This review covers a nanobody raised on the computer against a DUF5335 family protein from Acidobacteriota, "DUF" marking a domain of unknown function; the sequence used may be one domain of a longer protein. Structures and outcomes alike were computed by a model that judged how well the two chains fit together, and nothing was measured. Numbering is sequential along each chain.

Target sequence: MTQTGKRHSWSTFLKFFSQQYQGRKTRIGVFEDGNDYWLESGLPLTGIDIDTHSDEPEVEIILGSFTHRVVNVRSITIHFSQSGEEDGIDVTSFDGKNTILRFEDV

Starting binder sequence: QVQLVESGGGLVQAEGSLRLSCLVSGDGVELLLVGWYRQAPGKQREFVARIFLETDIDYADSVRGRFTISKDNSKKTLYLQMGSLQPEDTAVYYCRLFQGRVYWGQGTQVTVSS

Predicted structure:
Amino acid sequence: MTQTGKRHSWSTFLKFFSQQYQGRKTRIGVFEDGNDYWLESGLPLTGIDIDTHSDEPEVEIILGSFTHRVVNVRSITIHFSQSGEEDGIDVTSFDGKNTILRFEDV
Amino acid sequence: QVQLVESGGGLVQAEGSLRLSCLVSGDGVELLLVGWYRQAPGKQREFVARIFLETDIDYADSVRGRFTISKDNSKKTLYLQMGSLQPEDTAVYYCRLFQGRVYWGQGTQVTVSS
């Protein structure tokens, strides 16, 4: 997956992804420098937006009242379950952080 | 408004080939995330292949090297070239489009005889 690929297509896809999975329970974590931790769990997906007005896009992940912003985005990857359905998003930034959003089993 | 219609299924001998097509219709449709899934009788539907955007292609391990997914954006058509077919590939094959919501076709039967 290219880091900035087709920014227009990512914006369109993330809008569709957010609409399809609105309210789905999620967990979100950040993985950096060998340190892994989950920030939040059990939160409903509200939306994922990408700001493409700069050379390096920013991604905002909104989970109910919780908001997480990833700056200097290098790449975005769709995560797929073993059954082949979308179950999350990975956002990698140039500073080496990997932000992971996953749907929880309900 | 959005419709997916699969075609190209049928009966084929083992080691044979088939090419499936999925025509996607509807205003403003883009083939951003499209794929093929299959369901054999008594089994859960399983992933076969998908394309995300233009170049992000993935396959189930069971079909890798034998099946090829492709698309034609101008014709709004998704394809699955199936080679070296085996009886265990027998299933109803469905195309799937993710655009605002998930859309499924009605499926096309593929039967591989020994």
């Amino acid at each position: 997956m290219t880091q900035t690929g087709k920014r227009h297509s990512w914006s369109t896809f993330l809008k569709f992804f957010s609409q399809q999975y609105q309210g789905r329970k999620t967990r979100i974590g950040v993985f950096e420098d060998g340190n892994d931790y989950w920030l939040e769990s059990g939160l409903p997906l509200t939306g994922i937006d990408i700001d493409t007005h700069s050379d390096e896009p920013e991604v905002e992940i909104i989970l109910g009242s919780f908001t997480h912003r990833v700056v200097n985005v290098r790449s975005i990857t769709i995560h797929f379950s073993q059954s082949g359905e979308e179950d999350g998003i990975d956002v990698t930034s140039f500073d080496g952080k990997n932000t992971i959003l996953r749907f929880e089993d309900v | 408004q959005v419709q997916l219609v699969e075609s190209g299924g049928g009966l084929v001998q083992a080691e044979g080939s088939l090419r499936l097509s999925c025509l996607v219709s509807g205003d403003g449709v883009e083939l951003l995330l499209v794929g093929w899934y299959r369901q054999a009788p008594g089994k859960q539907r399983e992933f076969v292949a998908r394309i995300f955007l233009e170049t992000d292609i993935d396959y189930a391990d069971s079909v890798r090297g034998r099946f090829t997914i492709s698309k034609d954006n101008s014709k709004k058509t998704l394809y699955l070239q199936m080679g070296s077919l085996q009886p265990e590939d027998t299933a109803v094959y469905y195309c799937r489009l993710f655009q605002g919501r998930v859309y499924w076709g009605q499926g096309t039967q593929v039967t591989v005889s020994s």

The site on the target combined a greasy helical face (Trp10, Phe13, Phe16, Phe17) with polar neighbours (Ser9, Thr12, Gln20, Tyr21), two strand residues (Ile78, Phe80), and a loop ending in acidic Glu85 and Glu86. In the starting model, the binder's CDR1 leucines, Leu32 and Leu33, lay against the helix and Phe80. Phe52 in CDR2 sat on Trp10, Phe13 and Ile78, while CDR3 supplied Phe98 against the aromatic cluster and Arg96 in a salt bridge with Glu86.

The first step combined Gly28 to Asn, Glu30 to Asp, Phe98 to Thr and Arg101 to Gly. When these went into the binder, predicted affinity for the target fell. Phe98 had packed across Phe13, Phe16, Phe17 and Tyr21; residues 28 and 30 had no steady contact, and Arg101 only grazed Gln20. The mutant's binding pose was uncertain, so its new contacts can't be read. Losing a large aromatic at 98 may have contributed. The parent stayed.

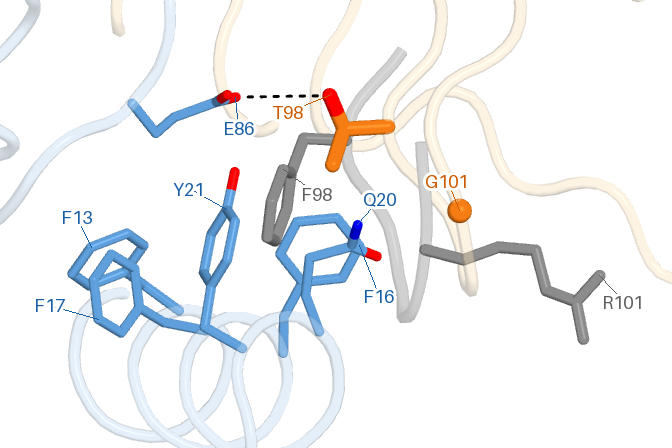
Close-up of Phe98 to Thr and Arg101 to Gly, old side chains gray and new ones orange, with target residues Phe13, Phe16, Phe17, Gln20, Tyr21 and Glu86 in blue. Dashes in these pictures mark polar contacts in a single prediction; the text goes by what most predictions agree on, which may be fewer bonds.

The next step put Leu33 to Val, Phe98 to Thr, Gln99 to Phe and Gly100 to Leu into the same parent. What this set did, basically, was leave predicted binding about as it was. Val33 kept Phe13 but lost Phe80 and Glu86. Thr98 held only Phe16, plus a hydrogen bond to Glu86. Phe99 moved from Phe16 to Thr12, and Leu100 made only marginal contact. Elsewhere, Leu32 gained Ser9 and Val102 gained Phe16, while Phe52 lost Trp10. Gains and losses may have offset each other. The parent was kept.

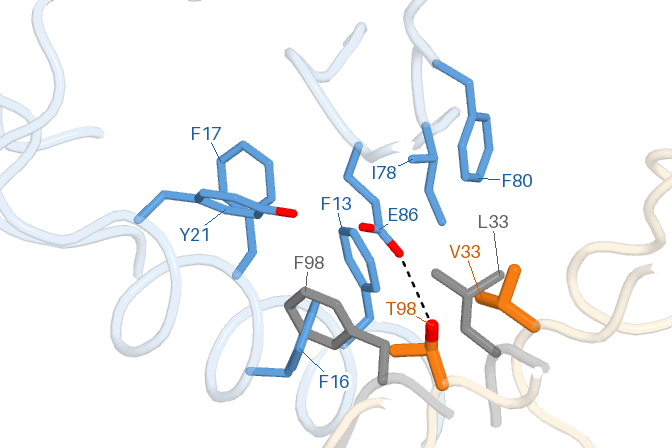
Close-up of Phe98 to Thr and Leu33 to Val, with target residues Phe13, Phe16, Phe17, Tyr21, Ile78, Phe80 and Glu86.

Then came Arg50 to Ile with Phe52 to Tyr, both in CDR2. With the pair applied, binding to the target was presumably reduced. In the parent, Arg50 lay along Phe80 and Phe52 covered Trp10, Phe13 and Ile78. The model gave no dependable placement for the mutant, so the contacts don't say which mutation was responsible. Neither was carried forward.

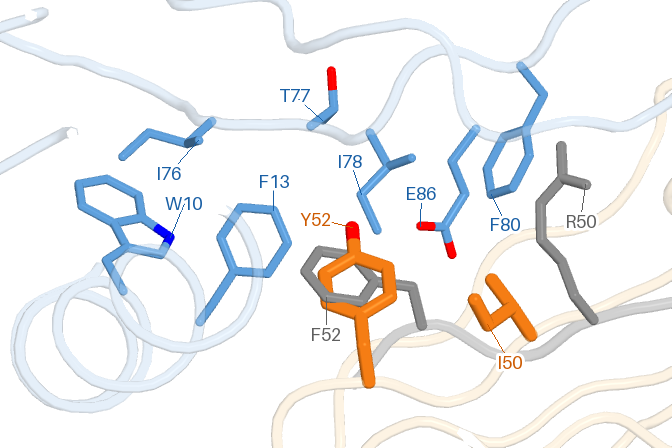
Close-up of Phe52 to Tyr and Arg50 to Ile, with target residues Trp10, Phe13, Ile76, Thr77, Ile78, Phe80 and Glu86.

Phe52 to Tyr returned in the following step, now alongside Leu53 to Asn. What happened to predicted binding with this pair was that it went down. Leu53 had rested on Ser9, next to Phe52's greasy patch. Again the mutant's pose was unsettled. Asn is more polar than Leu, which may have suited that edge poorly, but the two effects can't be separated. The parent was unchanged.

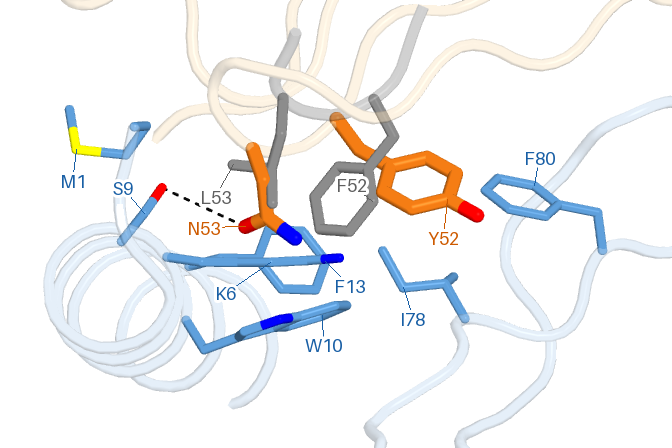
Close-up of Phe52 to Tyr and Leu53 to Asn, with target residues Met1, Lys6, Ser9, Trp10, Phe13, Ile78 and Phe80.

A single mutation followed in CDR1: Leu33 to Thr. Bearing it, the binder was predicted to bind the target less strongly. Leu33 had packed on Phe13, Phe80 and Glu86. Where Thr33 ended up is unknown, since the model was unsure of the complex. The likely reason is that Thr is smaller and more polar, a weaker partner for two phenylalanines. The mutation was dropped.

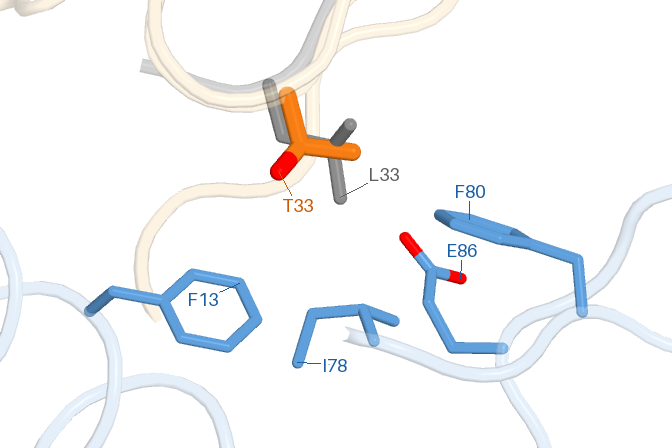
Close-up of Leu33 to Thr, with target residues Phe13, Ile78, Phe80 and Glu86.

Next, Phe98 to Tyr was tried alone. When it was put into the binder, modelled affinity for the target fell. The ring was retained and a hydroxyl added, at a position that had been packed among Phe13, Phe16, Phe17, Gln20, Tyr21 and Glu86. The added polar group may have been unwelcome in such greasy surroundings, though without a trustworthy pose that remains a guess. Phe98 stayed in the parent.

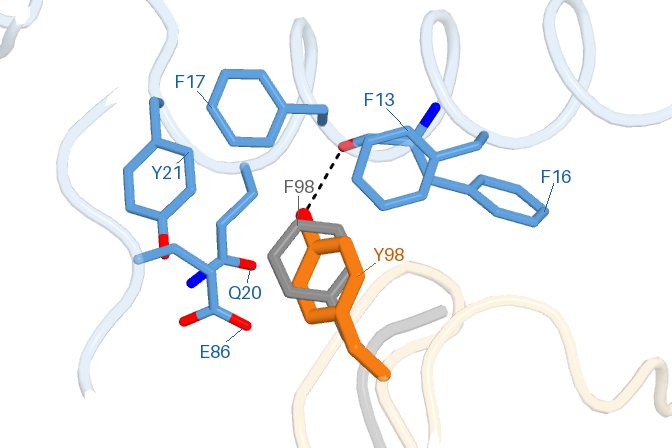
Close-up of Phe98 to Tyr, with target residues Phe13, Phe16, Phe17, Gln20, Tyr21 and Glu86.

A broader step joined Arg50 to Leu, Phe52 to Ala, Arg96 to Asp and Gly100 to Leu. What the set did, basically, was reduce predicted binding. The parent's Arg96 formed a salt bridge with Glu86; Asp there would set negative charge against negative charge. Ala52 also offered far less surface than Phe52. Either could plausibly have hurt, but the mutant's contacts could not be resolved and the shares are unknown. The parent held.

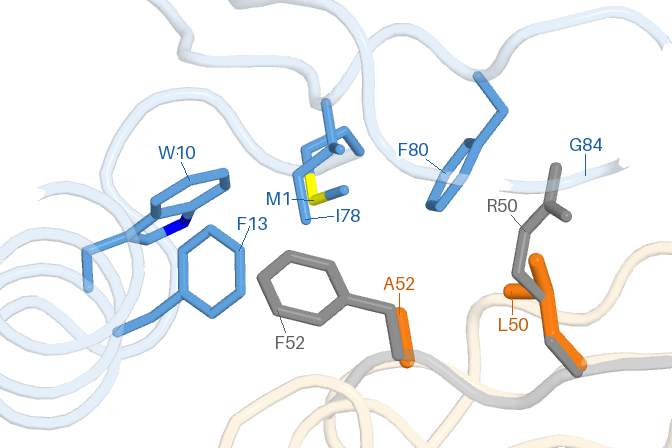
Close-up of Phe52 to Ala and Arg50 to Leu, the variant laid onto the earlier design's pose, with target residues Met1, Trp10, Phe13, Ile78, Phe80 and Gly84.

Gly100 to Phe, in CDR3, was then tested by itself. With it applied, binding to the target was presumably enhanced, and by a large margin. Gly100 had only brushed Phe16, Gln19 and Gln20; Phe100 packed firmly on Phe16. Leu32 shifted from Thr12 to Phe13, while Leu33 gave up Phe13 and Glu86. The probable gain was a large aromatic surface where there had been no side chain. This mutation was carried forward into a new parent.

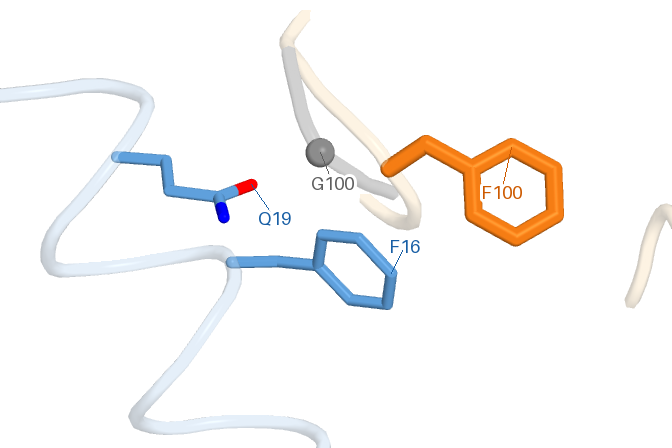
Close-up of Gly100 to Phe, with target residues Phe16 and Gln19.

On that parent, Arg50 to Met was combined with Arg101 to Leu. What happened to predicted binding was that it went down, steeply. Arg50 now packed on Phe80 and also hydrogen-bonded to the backbone of Gly84; Met50 kept only the packing. Leu101 grazed Gln20 much as Arg101 had. Leu33 regained Phe13, but the backbone hydrogen bond from Val102 to Gln20 disappeared. The lost hydrogen bonds may explain part of the drop. Both mutations were left behind.

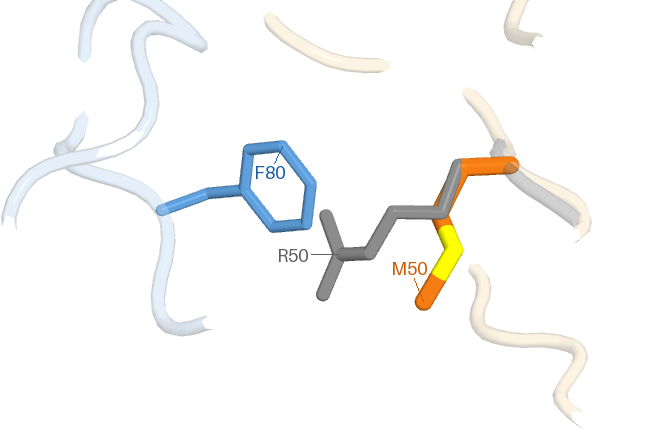
Close-up of Arg50 to Met, the old binder laid onto the new pose, with target residue Phe80.

The next step paired Phe52 to Trp with Phe98 to Met. Bearing both, the binder was predicted to bind the target less strongly. Trp52 left Trp10 and Phe13 for Thr77 and Phe80, keeping Ile78. Met98 retained Phe13, Phe17 and Gln20 and added Glu86. Leu32, Leu53 and Gln99 also gained contacts, on Thr12, Phe13 and Phe16 respectively. These contacts don't account for the poorer result. The parent remained.

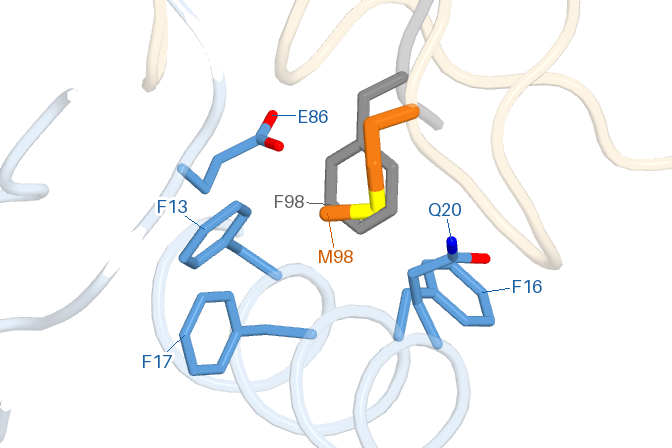
Close-up of Phe98 to Met, with target residues Phe13, Phe16, Phe17, Gln20 and Glu86.

Leu53 to Met and Phe98 to Leu went in together next. When they were put into the binder, predicted affinity for the target rose. Leu53 had been on Thr4; Met53 reached Ser9 and Trp10. Leu98 kept Phe13, Phe17 and Gln20 and added Glu86. Leu32 gained Thr12 and Phe16, and Leu33 regained Phe13. Both new side chains were nonpolar, which probably suited the greasy helix, but credit can't be divided between them. Both joined the parent.

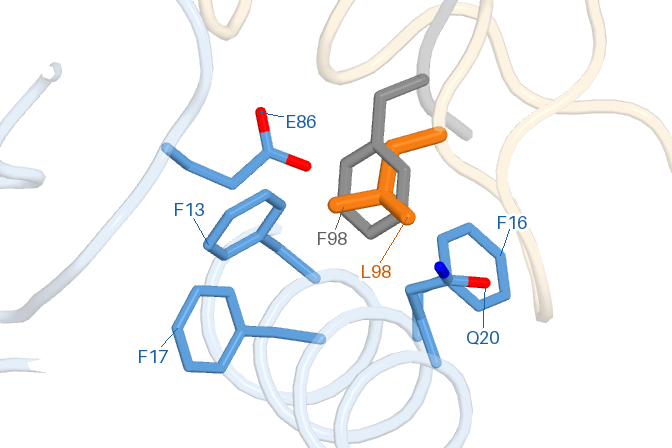
Close-up of Phe98 to Leu, with target residues Phe13, Phe16, Phe17, Gln20 and Glu86.

Arg50 to Lys was a cleaner test. What it did, basically, was reduce predicted binding. Lys50 still packed on Phe80, but the hydrogen bond to Gly84's backbone was gone, and Tyr37 no longer packed on Glu85. Positive charge alone was apparently not enough to replace Arg here. Arg50 stayed.

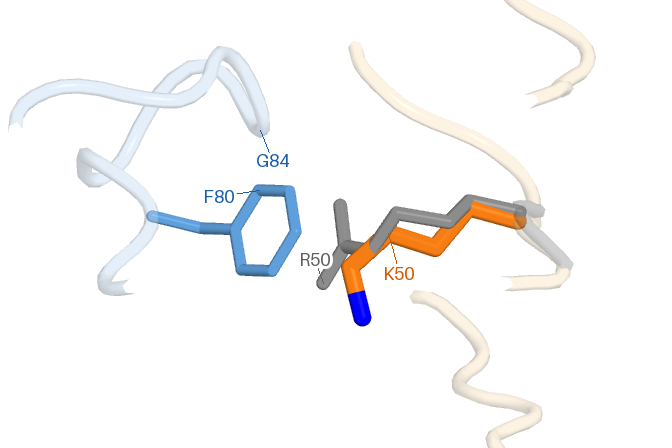
Close-up of Arg50 to Lys, with target residues Phe80 and Gly84.

Gly28 to Asp then came with Leu98 to Ser. With the two applied, binding to the target was presumably reduced. Residue 28 had no steady contact before or after. Ser98 lost its packing on Phe13, Phe17 and Gln20, leaving a hydrogen bond to Glu86. Tyr37 lost Glu85, and Val102 lost its contacts with Gln20. A small polar side chain probably filled the greasy pocket poorly, though the pair was not separated. The parent was retained.

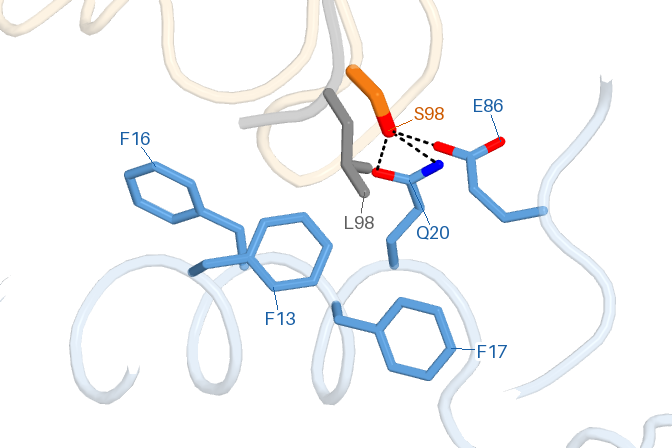
Close-up of Leu98 to Ser, with target residues Phe13, Phe16, Phe17, Gln20 and Glu86.

A four-part step followed: Leu32 to Thr, Leu33 to Thr, Phe52 to Leu and Val102 to Phe. What happened to predicted binding was that it went down sharply. The parent's leucines had covered Thr12, Phe13, Phe16 and Phe80, and Val102 had held Gln20. The mutant's arrangement was too uncertain to interpret. Two leucines turned into smaller, polar threonines may have cost greasy contact, but nothing isolates them. None was kept.

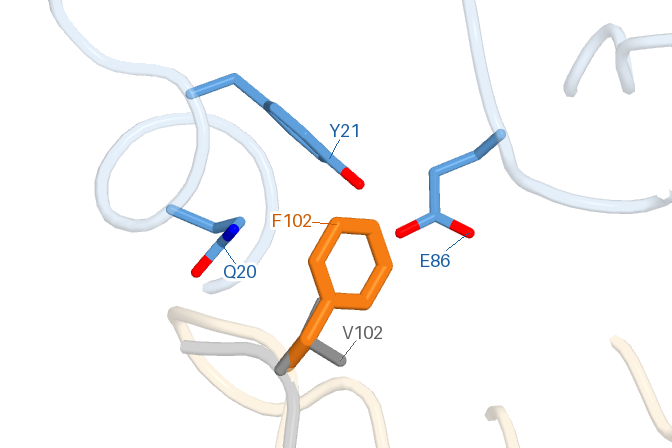
Close-up of Val102 to Phe, the variant laid onto the earlier design's pose, with target residues Gln20, Tyr21 and Glu86.

Then Gly28 to Asp, Val34 to Ala, Phe52 to Tyr and Gln99 to Tyr were combined. Bearing them, the binder was predicted to bind the target more strongly. Asp28 and Ala34 made no steady contact. Tyr52 exchanged Trp10 and Phe13 for Phe80 while keeping Ile78, and Tyr99 stayed on Phe16. Met53 gained Phe13; Leu98 gained Phe16 but lost Glu86. Leu32 lost Phe16, and Tyr37 lost Glu85. The extra aromatic ring at 99 may have helped against Phe16, but no single mutation can claim the gain. All four entered the parent.

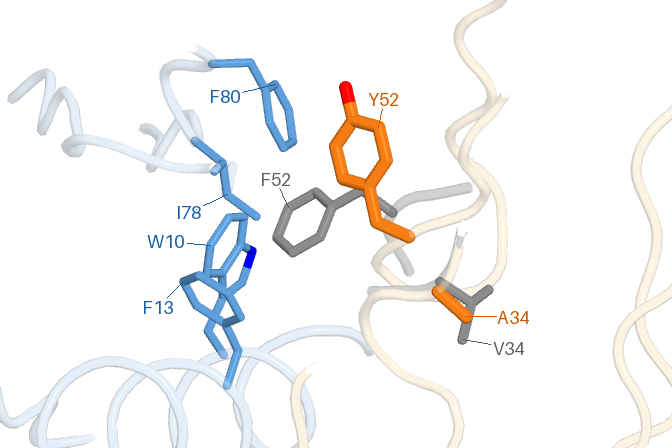
Close-up of Phe52 to Tyr and Val34 to Ala, with target residues Trp10, Phe13, Ile78 and Phe80.

Leu32 to Val, Arg50 to Ala, Arg96 to Tyr and Leu98 to Pro were introduced next. When they were put into the binder, predicted affinity for the target fell heavily. Arg96 had been bonded to Tyr21 and Glu86 and packed on Glu85; Arg50 had held Phe80 and Gly84. Removing both positive charges beside an acidic loop was probably costly, although the mutant's pose was unclear and the other changes may have mattered too. The parent stood.

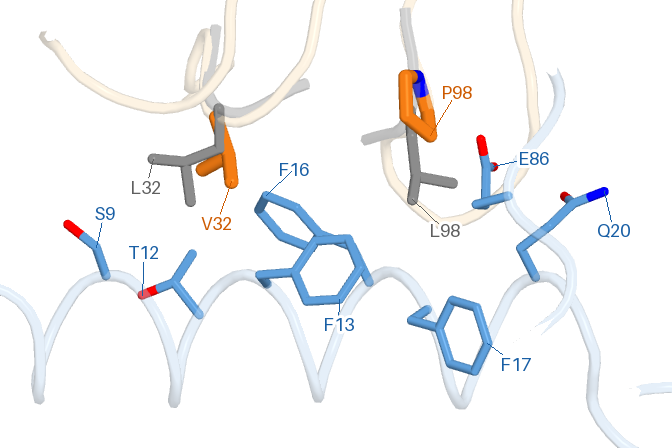
Close-up of Leu98 to Pro and Leu32 to Val, the variant laid onto the earlier design's pose, with target residues Ser9, Thr12, Phe13, Phe16, Phe17, Gln20 and Glu86.

The last step joined Tyr52 to Glu with Arg96 to Tyr. What the pair did, basically, was reduce predicted binding by a large margin. Tyr52 had packed on Ile78 and Phe80, where a charged Glu would be a poor match; Tyr96 could not supply Arg96's salt bridge to Glu86. The model found no reliable pose, so the damage can't be apportioned. Neither mutation was accepted.

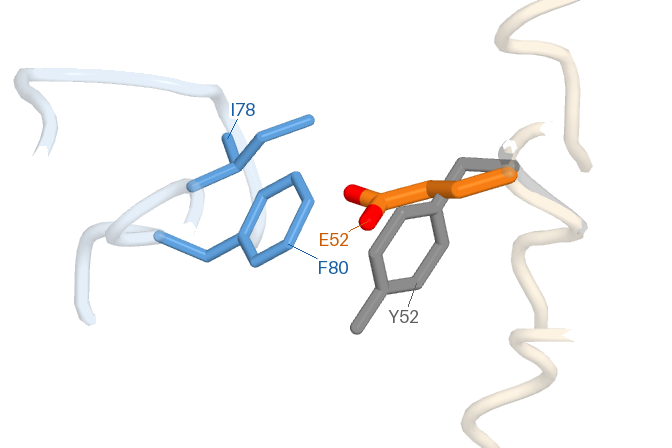
Close-up of Tyr52 to Glu, the variant laid onto the earlier design's pose, with target residues Ile78 and Phe80.

The best design was therefore the parent carrying Gly28 to Asp, Val34 to Ala, Phe52 to Tyr, Leu53 to Met, Phe98 to Leu, Gln99 to Tyr and Gly100 to Phe. Its predicted binding was far stronger than the starting binder's, and the model was confident of its interface.

Final binder sequence: QVQLVESGGGLVQAEGSLRLSCLVSGDDVELLLAGWYRQAPGKQREFVARIYMETDIDYADSVRGRFTISKDNSKKTLYLQMGSLQPEDTAVYYCRLLYFRVYWGQGTQVTVSS

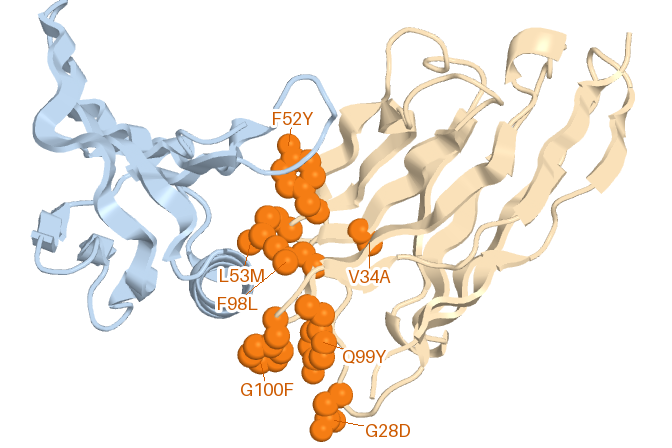
The whole final complex, target in pale blue and binder in pale orange, with the side chains that differ from the start shown as orange spheres.

For the next person on this target, the predictions favored a greasy, well-filled CDR3 against the helix. The clearest lesson is position 100, where Phe alone brought a large gain on Phe16; Leu there was never tested by itself. Position 98 favored a nonpolar side chain: Leu was in the best design, Tyr alone was worse, and Ser and Pro appeared only in losing combinations. Tyr at 99 came in with a winning set, so its own value is unproven.

Around that core, Leu33 should stay, since Thr alone weakened predicted binding. Leu32 is best kept too, though its replacements were never isolated. Arg50 is worth protecting: even Lys was worse, and every other replacement came in a losing combination. Arg96 suits the acidic loop through Glu86, and Asp or Tyr there featured only in losing sets. Position 52 depended on its company, with Tyr losing twice and then winning in a different background; Glu is a poor bet over Ile78 and Phe80. Met53 is a reasonable choice beside Trp10, with its share of the credit still open.